The surface this binder covers is a patchwork: short loops supply greasy and backbone-rich ground, one helix end adds positive charge, and a strand edge lies alongside. It belongs to a rhodanese domain-containing protein from Eggerthellales, and the sequence shown may be one domain of it. Rhodanese domains are best known for sulfur transfer. The binder is a nanobody, a single antibody domain that makes contact through three loops, CDR1, CDR2 and CDR3.

Everything that follows is computed, not measured: the structures are models, and a predicted interface score, not a laboratory assay, decides how each candidate fares.

Target sequence: MAAQIVDAQFVRSHIGKLPIIDVRPAELYDEGHIPTAINVCVADFDRYGAEEADEFSKECRRHAFTEECPIIVYCQVGRHAKQACDLLEAEGYQHLYLYLGSFDDWASDPENPIEK
Starting nanobody: DVQLVESGGGLVNPGGSLRLSCAASGRTDDIWLMGWFRQAPGKEREFVVAINIYGGTNDAVSLEGRFTISRDNAKNTVYLQINSLRPEDTAVYYCASLTLYGAGEVLEEASYNYWGQGTLVTVSS

Predicted complex (target, then binder):
């Protein structure tokens, strides 16, 4: 099932209610992230095909995410979040929400909370 | 906050089965994950199995599928079905819960926010 594209208002209204995955490098996550987001770090989607995809899926599982879970996915600008959603969809995840604007969009509004 | 109460422990014969229960009360709306750990005499506490609020499960590979978790959302209760019991399954079984804000790694006991008092399972040798 294709990921549903969502905006910042959707994300803001679901903090604490839906799982949120930040697929940015840990350094960017540590500098600031959407409240409650879990960092699921992937080295490089473009460089390591099947091995990197397998590791990403295993990392999600380590945080108890399963294919039944509704999950909001974001990155810095949206590109890697789209790729992450495509991977998870291929692994059987059925309820993905792609926050395409991602952290750049989130941080552009000073009313949006940021957690460190 | 969240209180967890285990029940169902006892003495069983090898090869038998047992069903443990863990009832959650208090602020249960925040619970993301409920699971079971066990601590055998003289051993460190180890992960057994967990279930998230959407019904997805994670179990310890070493336990060979003999441990099955289920959830009754209406009762805020999880169950642990233990089959083909062996003497090495003798342990205190602990229920634990993890909220979304404390989301950590499913296998890591430090990730879990609330713990029950434990229920003893003894498998005769």
């Amino acid at each position: 099932m294709a990921a549903q594209i969502v905006d910042a208002q959707f994300v803001r209204s679901h903090i604490g209610k839906l799982p949120i995955i930040d697929v940015r490098p840990a350094e960017l996550y540590d500098e600031g992230h959407i409240p409650t987001a879990i960092n699921v770090c992937v080295a490089d989607f473009d460089r390591y095909g099947a091995e990197e995809a397998d590791e990403f899926s295993k990392e999600c599982r380590r945080h108890a995410f399963t294919e039944e879970c509704p999950i909001i996915v974001y990155c810095q600008v949206g590109r890697h979040a789209k790729q992450a959603c495509d991977l998870l969809e291929a692994e059987g995840y059925q309820h993905l929400y792609l926050y395409l604007g991602s952290f750049d969009d989130w941080a552009s509004d000073p009313e949006n909370p940021i957690e460190k | 906050d969240v209180q967890l109460v285990e029940s169902g422990g006892g003495l069983v014969n090898p090869g038998g089965s047992l069903r443990l229960s863990c009832a959650a009360s208090g602020r249960t709306d925040d619970i993301w994950l409920m699971g079971w750990f066990r601590q055998a005499p003289g051993k460190e506490r180890e992960f057994v199995v967990a279930i998230n609020i959407y019904g997805g499960t994670n179990d310890a590979v070493s336990l060979e599928g003999r441990f099955t978790i289920s959830r009754d959302n209406a009762k805020n209760t999880v169950y642990l079905q233990i089959n083909s019991l062996r003497p090495e399954d003798t342990a205190v079984y602990y229920c634990a819960s993890l909220t979304l804000y404390g989301a950590g790694e499913v296998l890591e006991e430090a990730s879990y926010n609330y713990w029950g008092q434990g229920t003893l399972v003894t498998v005769s040798s």

Residues are numbered sequentially along each chain as shown, not by an antibody scheme.

In the starting model, W32 of CDR1 lies on the target's P19, A64, F65 and C69, while L33 touches A64. From CDR2, N52 hydrogen-bonds to T66 and to the backbone of A64, Y54 covers E68, C69 and P70, and the backbone of T57 bonds to R61. CDR3 brings L100 and Y101 to G16, with Y101 also reaching T36. Further along, the backbone of G104 bonds to H63, E105 forms a salt bridge with R62, and V106 pairs with R62 backbone to backbone. This design is the first incumbent, the one each candidate must beat.

## Candidate 1: V106L

The substitution exchanges one greasy CDR3 side chain for a slightly larger one. In the incumbent, V106 shares a backbone-to-backbone hydrogen bond with the target's R62 and rests its side chain against the same residue.

Upon V106L, the complex with the target is predicted to form far less readily, and the incumbent stays. The model finds no arrangement of L106 on the target that it trusts. Leucine's extra bulk may be poorly accommodated beside R62.

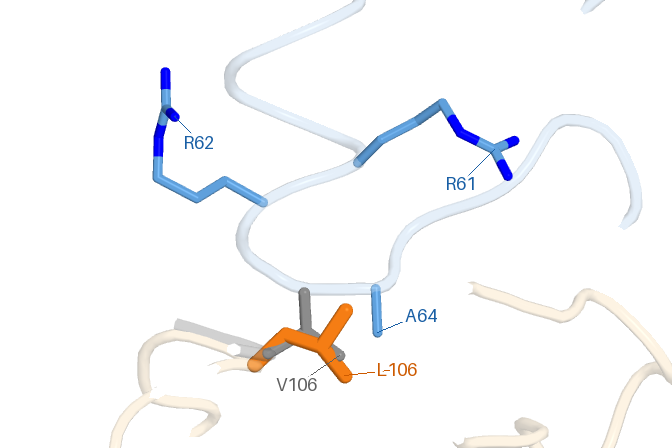
V106L in close-up, with the old side chain gray, the new one orange, and the target's R61, R62 and A64 blue. These views use one predicted model apiece and draw its polar contacts as dashes; only those that persist from model to model count as bonds in the text.

## Candidate 2: G56L

G56 sits in CDR2, near the target's T66 and E68 but with little real contact. The substitution gives a position without a side chain a sizeable greasy one.

A quick pass on G56L: it is predicted to hurt binding severely, so the incumbent is unchanged. No reliable placement of the variant emerges, leaving no new contacts to read. The likely problem is size, since leucine puts bulk where glycine has none.

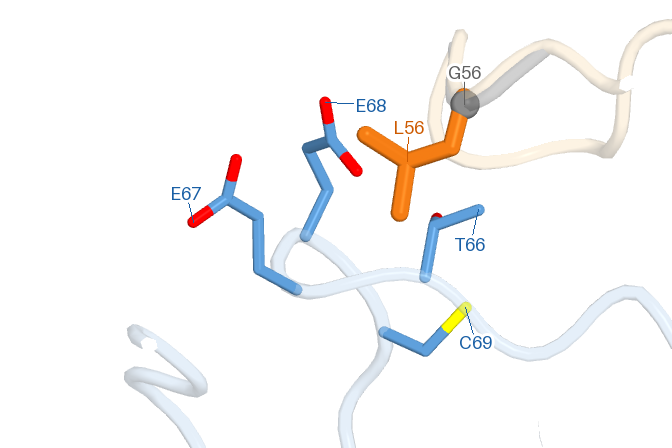
G56L in close-up, the variant laid onto the earlier design's pose, with the target's T66, E67, E68 and C69.

## Candidate 3: E105D

E105, in CDR3, packs against the target's R62 and forms a salt bridge with it, although the target's E59, of like charge, is also close. Aspartate keeps the negative charge on a shorter side chain.

The E105D change is predicted to hurt binding by a wide margin, and the incumbent holds. Yet D105 keeps both the packing and the salt bridge with R62, and neighboring V106 now also touches H63. The contacts do not explain the size of this drop.

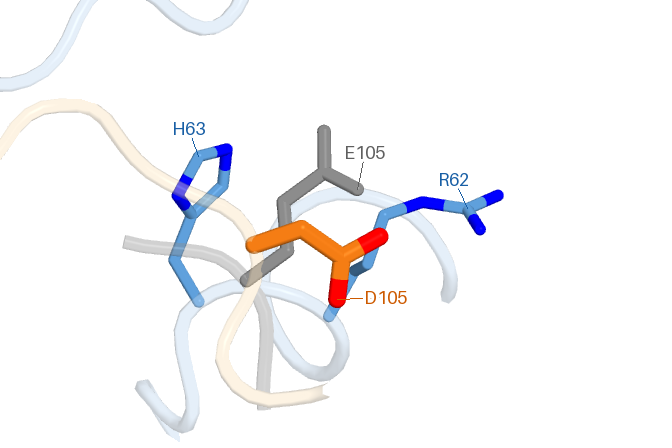
E105D in close-up, with the target's R62 and H63.

## Candidate 4: Y101L

Y101 is a CDR3 aromatic lying against the target's G16 and T36. Leucine is also greasy, but smaller, and has neither ring nor hydroxyl.

In terms of predicted binding, Y101L is neither a gain nor a loss relative to the incumbent, which therefore stays. L101 keeps only a faint touch on T36. Elsewhere, the backbone of A103 gains a hydrogen bond to H63, while V106 loses its packing on R62. These shifts may roughly offset one another, which would make the ring at 101 useful but replaceable.

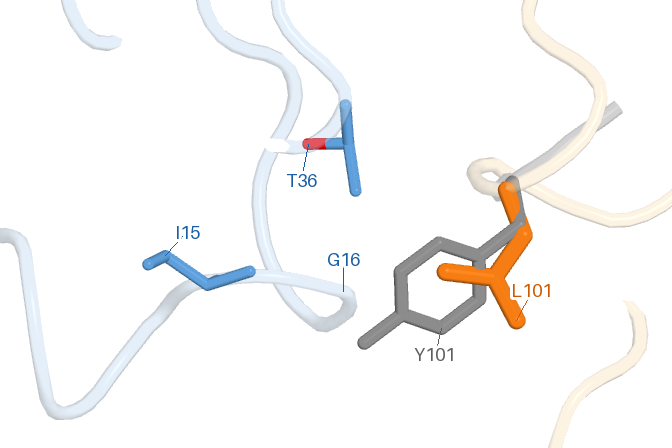
Y101L in close-up, with the target's I15, G16 and T36.

## Candidate 5: I53R

I53 lies in CDR2 and has no steady contact with the target. The substitution replaces a greasy side chain with a long, positively charged one.

Upon I53R, the complex with the target is predicted to form more readily, and the variant becomes the new incumbent. R53 makes no steady contact either, so the model shows the gain without showing its source.

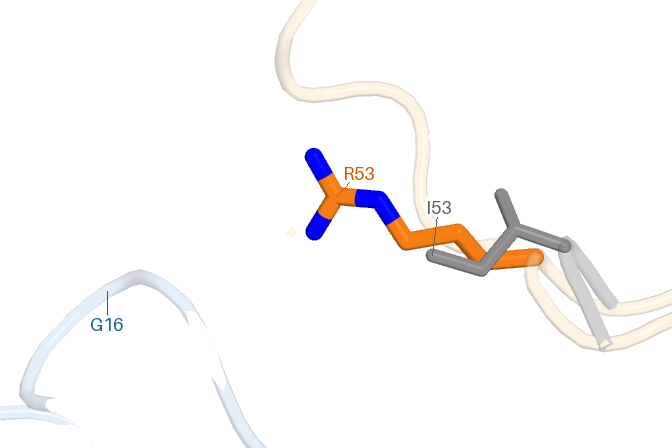
I53R in close-up, with the target's G16.

## Candidate 6: E105I

Position 105 is tried again, now beside R53. In this incumbent, E105 still packs on the target's R62, though the salt bridge of the starting model is no longer seen. Isoleucine removes the charge and offers a greasy, branched side chain.

A quick pass on E105I: it looks neutral for predicted binding, and the incumbent keeps its glutamate. I105 packs on both R62 and H63, and N58 of CDR2 gains a hydrogen bond to R61. The added packing probably makes up for the missing charge.

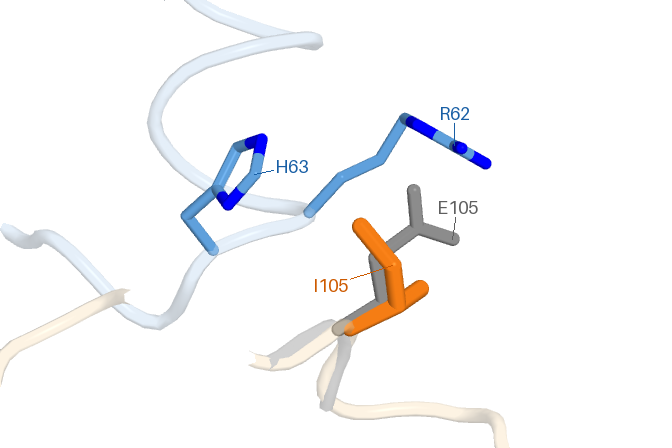
E105I in close-up, with the target's R62 and H63.

## Candidate 7: A103K

A103 is a small CDR3 residue that only grazes the target's I38 and H63. Lysine adds a long, flexible chain ending in a positive charge.

The A103K change is predicted to help binding, and it is carried forward alongside I53R. K103 hydrogen-bonds to Y29 and to the backbone of A37, and its chain packs on I38. A likely reason is reach: lysine is long enough to meet polar partners while its greasy stem lies on the strand.

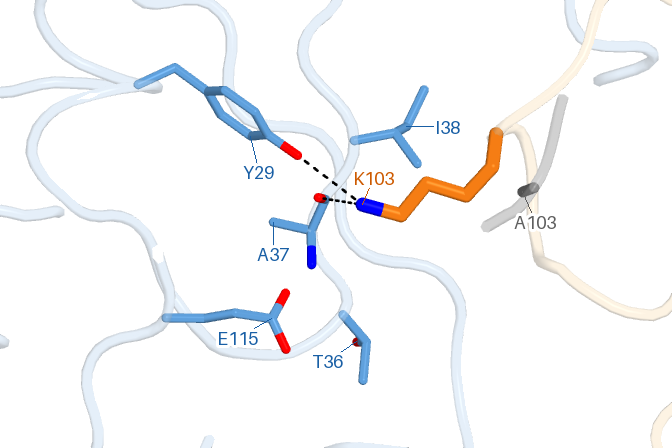
A103K in close-up, with the target's Y29, T36, A37, I38 and E115.

## Candidate 8: G56H

The CDR2 glycine near the target's T66 and E68 is exchanged again, this time for histidine, which is polar and aromatic where leucine is greasy.

In terms of predicted binding, G56H is a large step backward from the incumbent, which remains in place. As with G56L, the model cannot settle on a dependable pose. Two side chains of different chemistry meet the same fate, which suggests that bulk, more than polarity, is the difficulty.

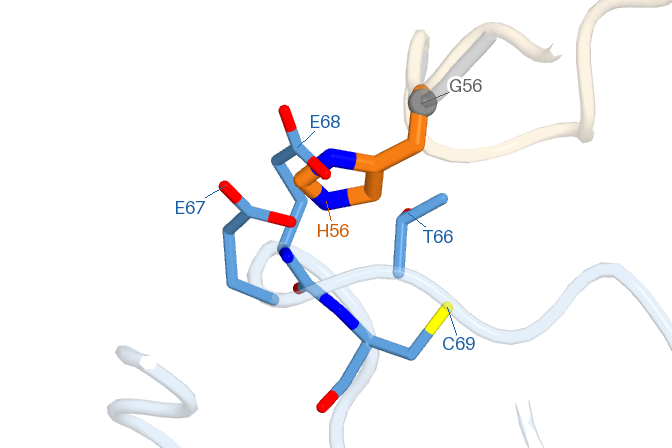
G56H in close-up, the variant laid onto the earlier design's pose, with the target's T66, E67, E68 and C69.

## Candidate 9: Y54F

Y54, in CDR2, spreads its ring over the target's P19, E68, C69 and P70. Phenylalanine keeps the ring and drops only the hydroxyl.

Upon Y54F, the complex with the target is predicted to form more readily, and the incumbent now carries I53R, A103K and Y54F. F54 packs on L18, C69 and P70. Next to it, R53 now packs on K17 and hydrogen-bonds to that residue's backbone. The less polar ring probably suits this largely greasy ground.

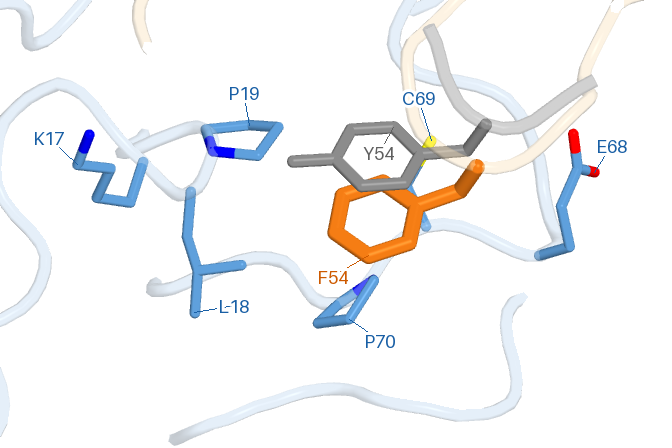
Y54F in close-up, with the target's K17, L18, P19, E68, C69 and P70.

## Candidate 10: W32P

W32 is the broad aromatic of CDR1. It packs on the target's P19, A64, F65 and C69, and its side chain hydrogen-bonds to the backbone of H63. Proline is much smaller and has no aromatic ring.

A quick pass on W32P: it is predicted to hurt binding badly, and the incumbent stands. The variant has no pose the model can vouch for. Proline can supply neither the wide aromatic face nor the side-chain hydrogen bond, a likely cause of the loss.

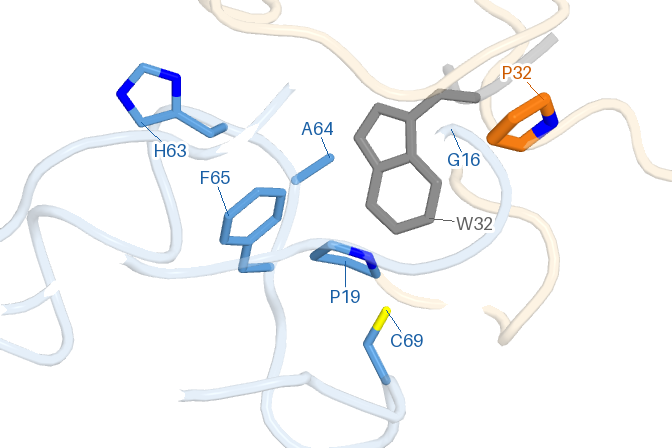
W32P in close-up, with the target's G16, P19, H63, A64, F65 and C69.

## Candidate 11: G104N

G104 follows K103 in CDR3, and its backbone hydrogen-bonds to the target's H63. Asparagine adds a modest polar side chain.

The G104N change is predicted to hurt binding, so the glycine is kept. N104 still hydrogen-bonds to H63, now through its side chain. Other contacts disappear: R53 no longer packs on K17, L100 leaves P19, and K103 loses its bond to Y29. The new side chain probably disturbs the loop's fit more than its own bond repays.

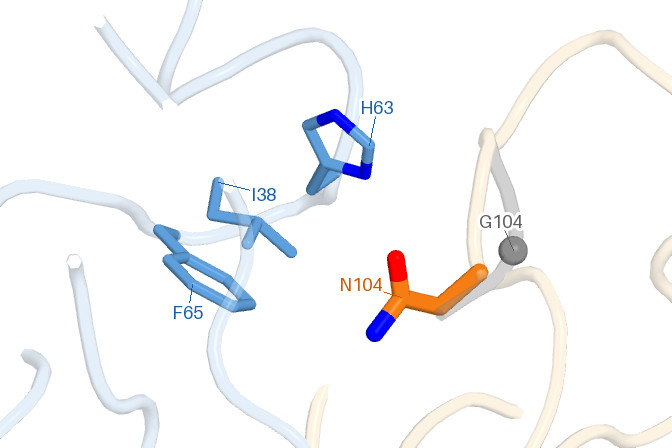
G104N in close-up, with the target's I38, H63 and F65.

## Candidate 12: L100T

In the incumbent, L100 of CDR3 is well buried against the target, touching G16, K17, L18, P19 and F65. Threonine is smaller and carries a hydroxyl.

In terms of predicted binding, L100T is a large step backward from the incumbent, which is retained. Confidence in the modelled complex collapses, so T100 has no contacts to report. A shorter, more polar side chain is likely a poor substitute for leucine among L18, P19 and F65.

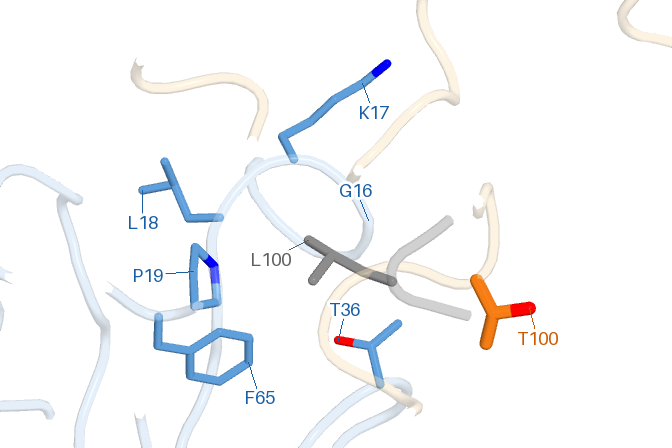
L100T in close-up, the variant laid onto the earlier design's pose, with the target's G16, K17, L18, P19, T36 and F65.

## Candidate 13: N58K

N58 sits in CDR2, close to the target's R61, A64 and T66 but only lightly in contact. Lysine is longer and positively charged.

Upon N58K, the complex with the target is predicted to form far less readily, and the incumbent keeps N58. The model offers no trustworthy pose. Placing a positive charge near R61, itself positive, is a plausible cause.

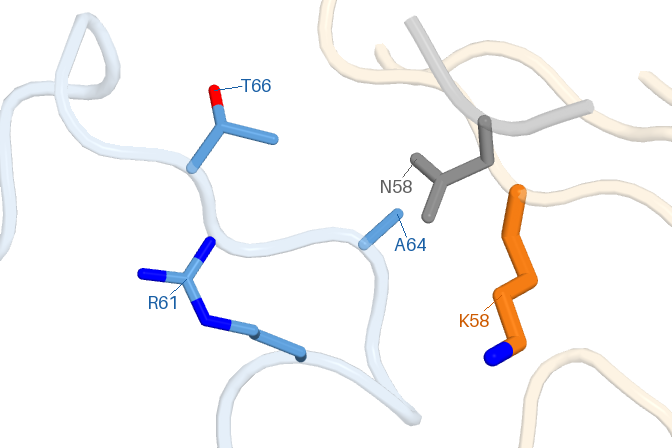
N58K in close-up, with the target's R61, A64 and T66.

## Candidate 14: N58F

The same asparagine, with its light contacts to the target's R61, A64 and T66, is now exchanged for a large, uncharged aromatic.

A quick pass on N58F: it seems to hurt predicted binding, and the incumbent does not change. F58 does pack on R61, A64 and T66. But W32 loses its hydrogen bond to the backbone of H63, R53 its packing on K17, and F54 its packing on L18. The bulky ring probably wins local contact at its neighbors' expense.

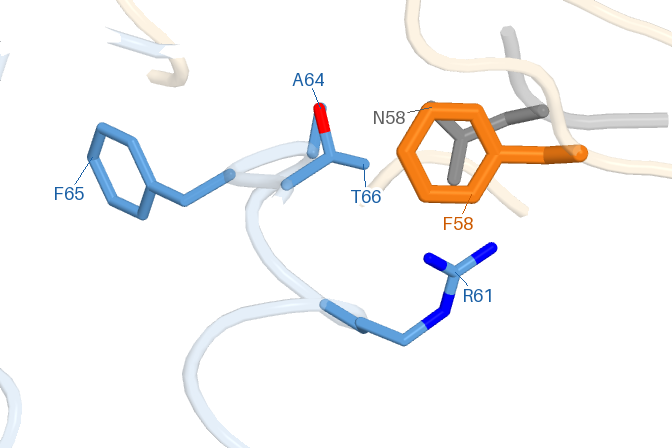
N58F in close-up, with the target's R61, A64, F65 and T66.

## Candidate 15: G104A

Here G104, whose backbone bonds to the target's H63, receives the smallest possible addition, a single methyl group.

The G104A change is predicted to hurt binding greatly, and the incumbent remains. The model reaches no confident placement. Size alone cannot be the reason, because the larger asparagine costs less at this position; the contacts leave the difference unexplained.

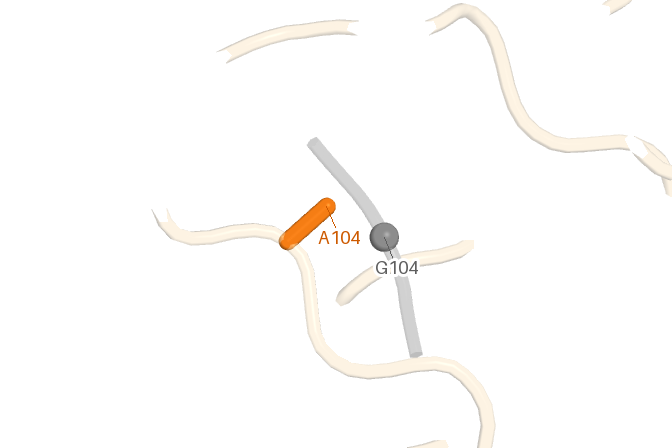
G104A in close-up, with no target residue close enough to be drawn.

## Candidate 16: K103L

K103 is now richly engaged: it hydrogen-bonds to the target's Y29 and H33, packs on T36 and I38, and forms a salt bridge with E115. Leucine keeps a greasy side chain but gives up the charge.

In terms of predicted binding, K103L is a step backward from the incumbent, which keeps its lysine. L103 packs on I38 and F65 only. Leucine cannot form the hydrogen bonds or the salt bridge, and the added greasy contact probably does not repay their loss.

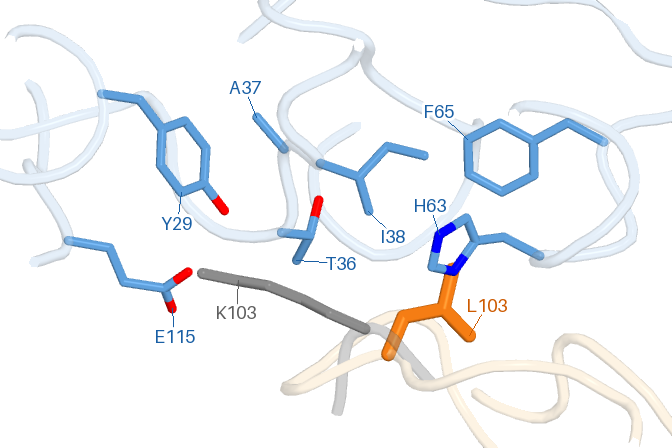
K103L in close-up, with the target's Y29, T36, A37, I38, H63, F65 and E115.

## The resulting design

The best design overall is the incumbent left standing after K103L: the starting nanobody with I53R, Y54F and A103K. Its predicted binding is far better than that of the start, and its modelled interface is confident.

Final nanobody: DVQLVESGGGLVNPGGSLRLSCAASGRTDDIWLMGWFRQAPGKEREFVVAINRFGGTNDAVSLEGRFTISRDNAKNTVYLQINSLRPEDTAVYYCASLTLYGKGEVLEEASYNYWGQGTLVTVSS

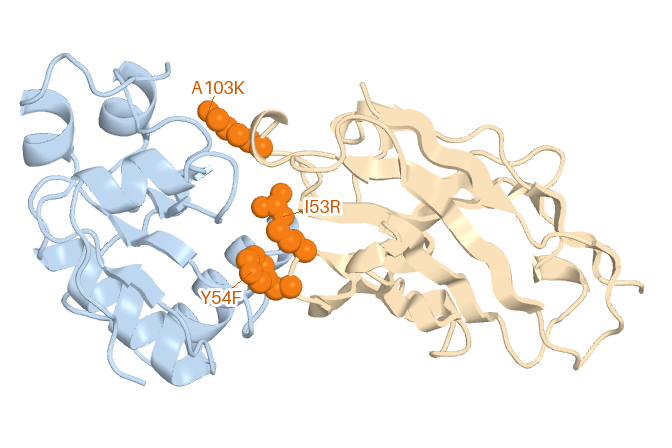
The whole final complex, target pale blue and binder pale orange, with the side chains that differ from the start, R53, F54 and K103, as orange spheres.

## What this target wants from a binder

The predictions favor a greasy core framed by well-placed polar contacts. At the core, W32 and L100 meet the target's P19 and F65, and F54 covers L18, C69 and P70. Position 32 appears to want a broad aromatic, position 100 a greasy side chain of leucine's size, and position 54 an aromatic ring, preferably without a hydroxyl. Proline at 32 and threonine at 100 are both predicted to be very costly.

Around that core, position 103 favors a long, positive side chain that can reach Y29, H33 and E115; alanine and leucine both fare worse there. Arginine is favored over isoleucine at 53, although its contact with K17 appears only once F54 is present, so that contact cannot account for the original gain.

Some positions ask for restraint. Glycine is favored at 56 and 104 over every replacement tried, and asparagine at 58 over both lysine and phenylalanine. Valine at 106 is preferred to leucine. Position 101 tolerates leucine as well as tyrosine. Position 105 accepts glutamate or isoleucine but not aspartate, with the caveat that aspartate and isoleucine are tried in different incumbents.

The predictions therefore advise against adding bulk at the tight CDR2 and CDR3 positions, placing positive charge beside R61, or judging a substitution by its own contacts alone. N58F and G104N both make contacts of their own while others are lost elsewhere.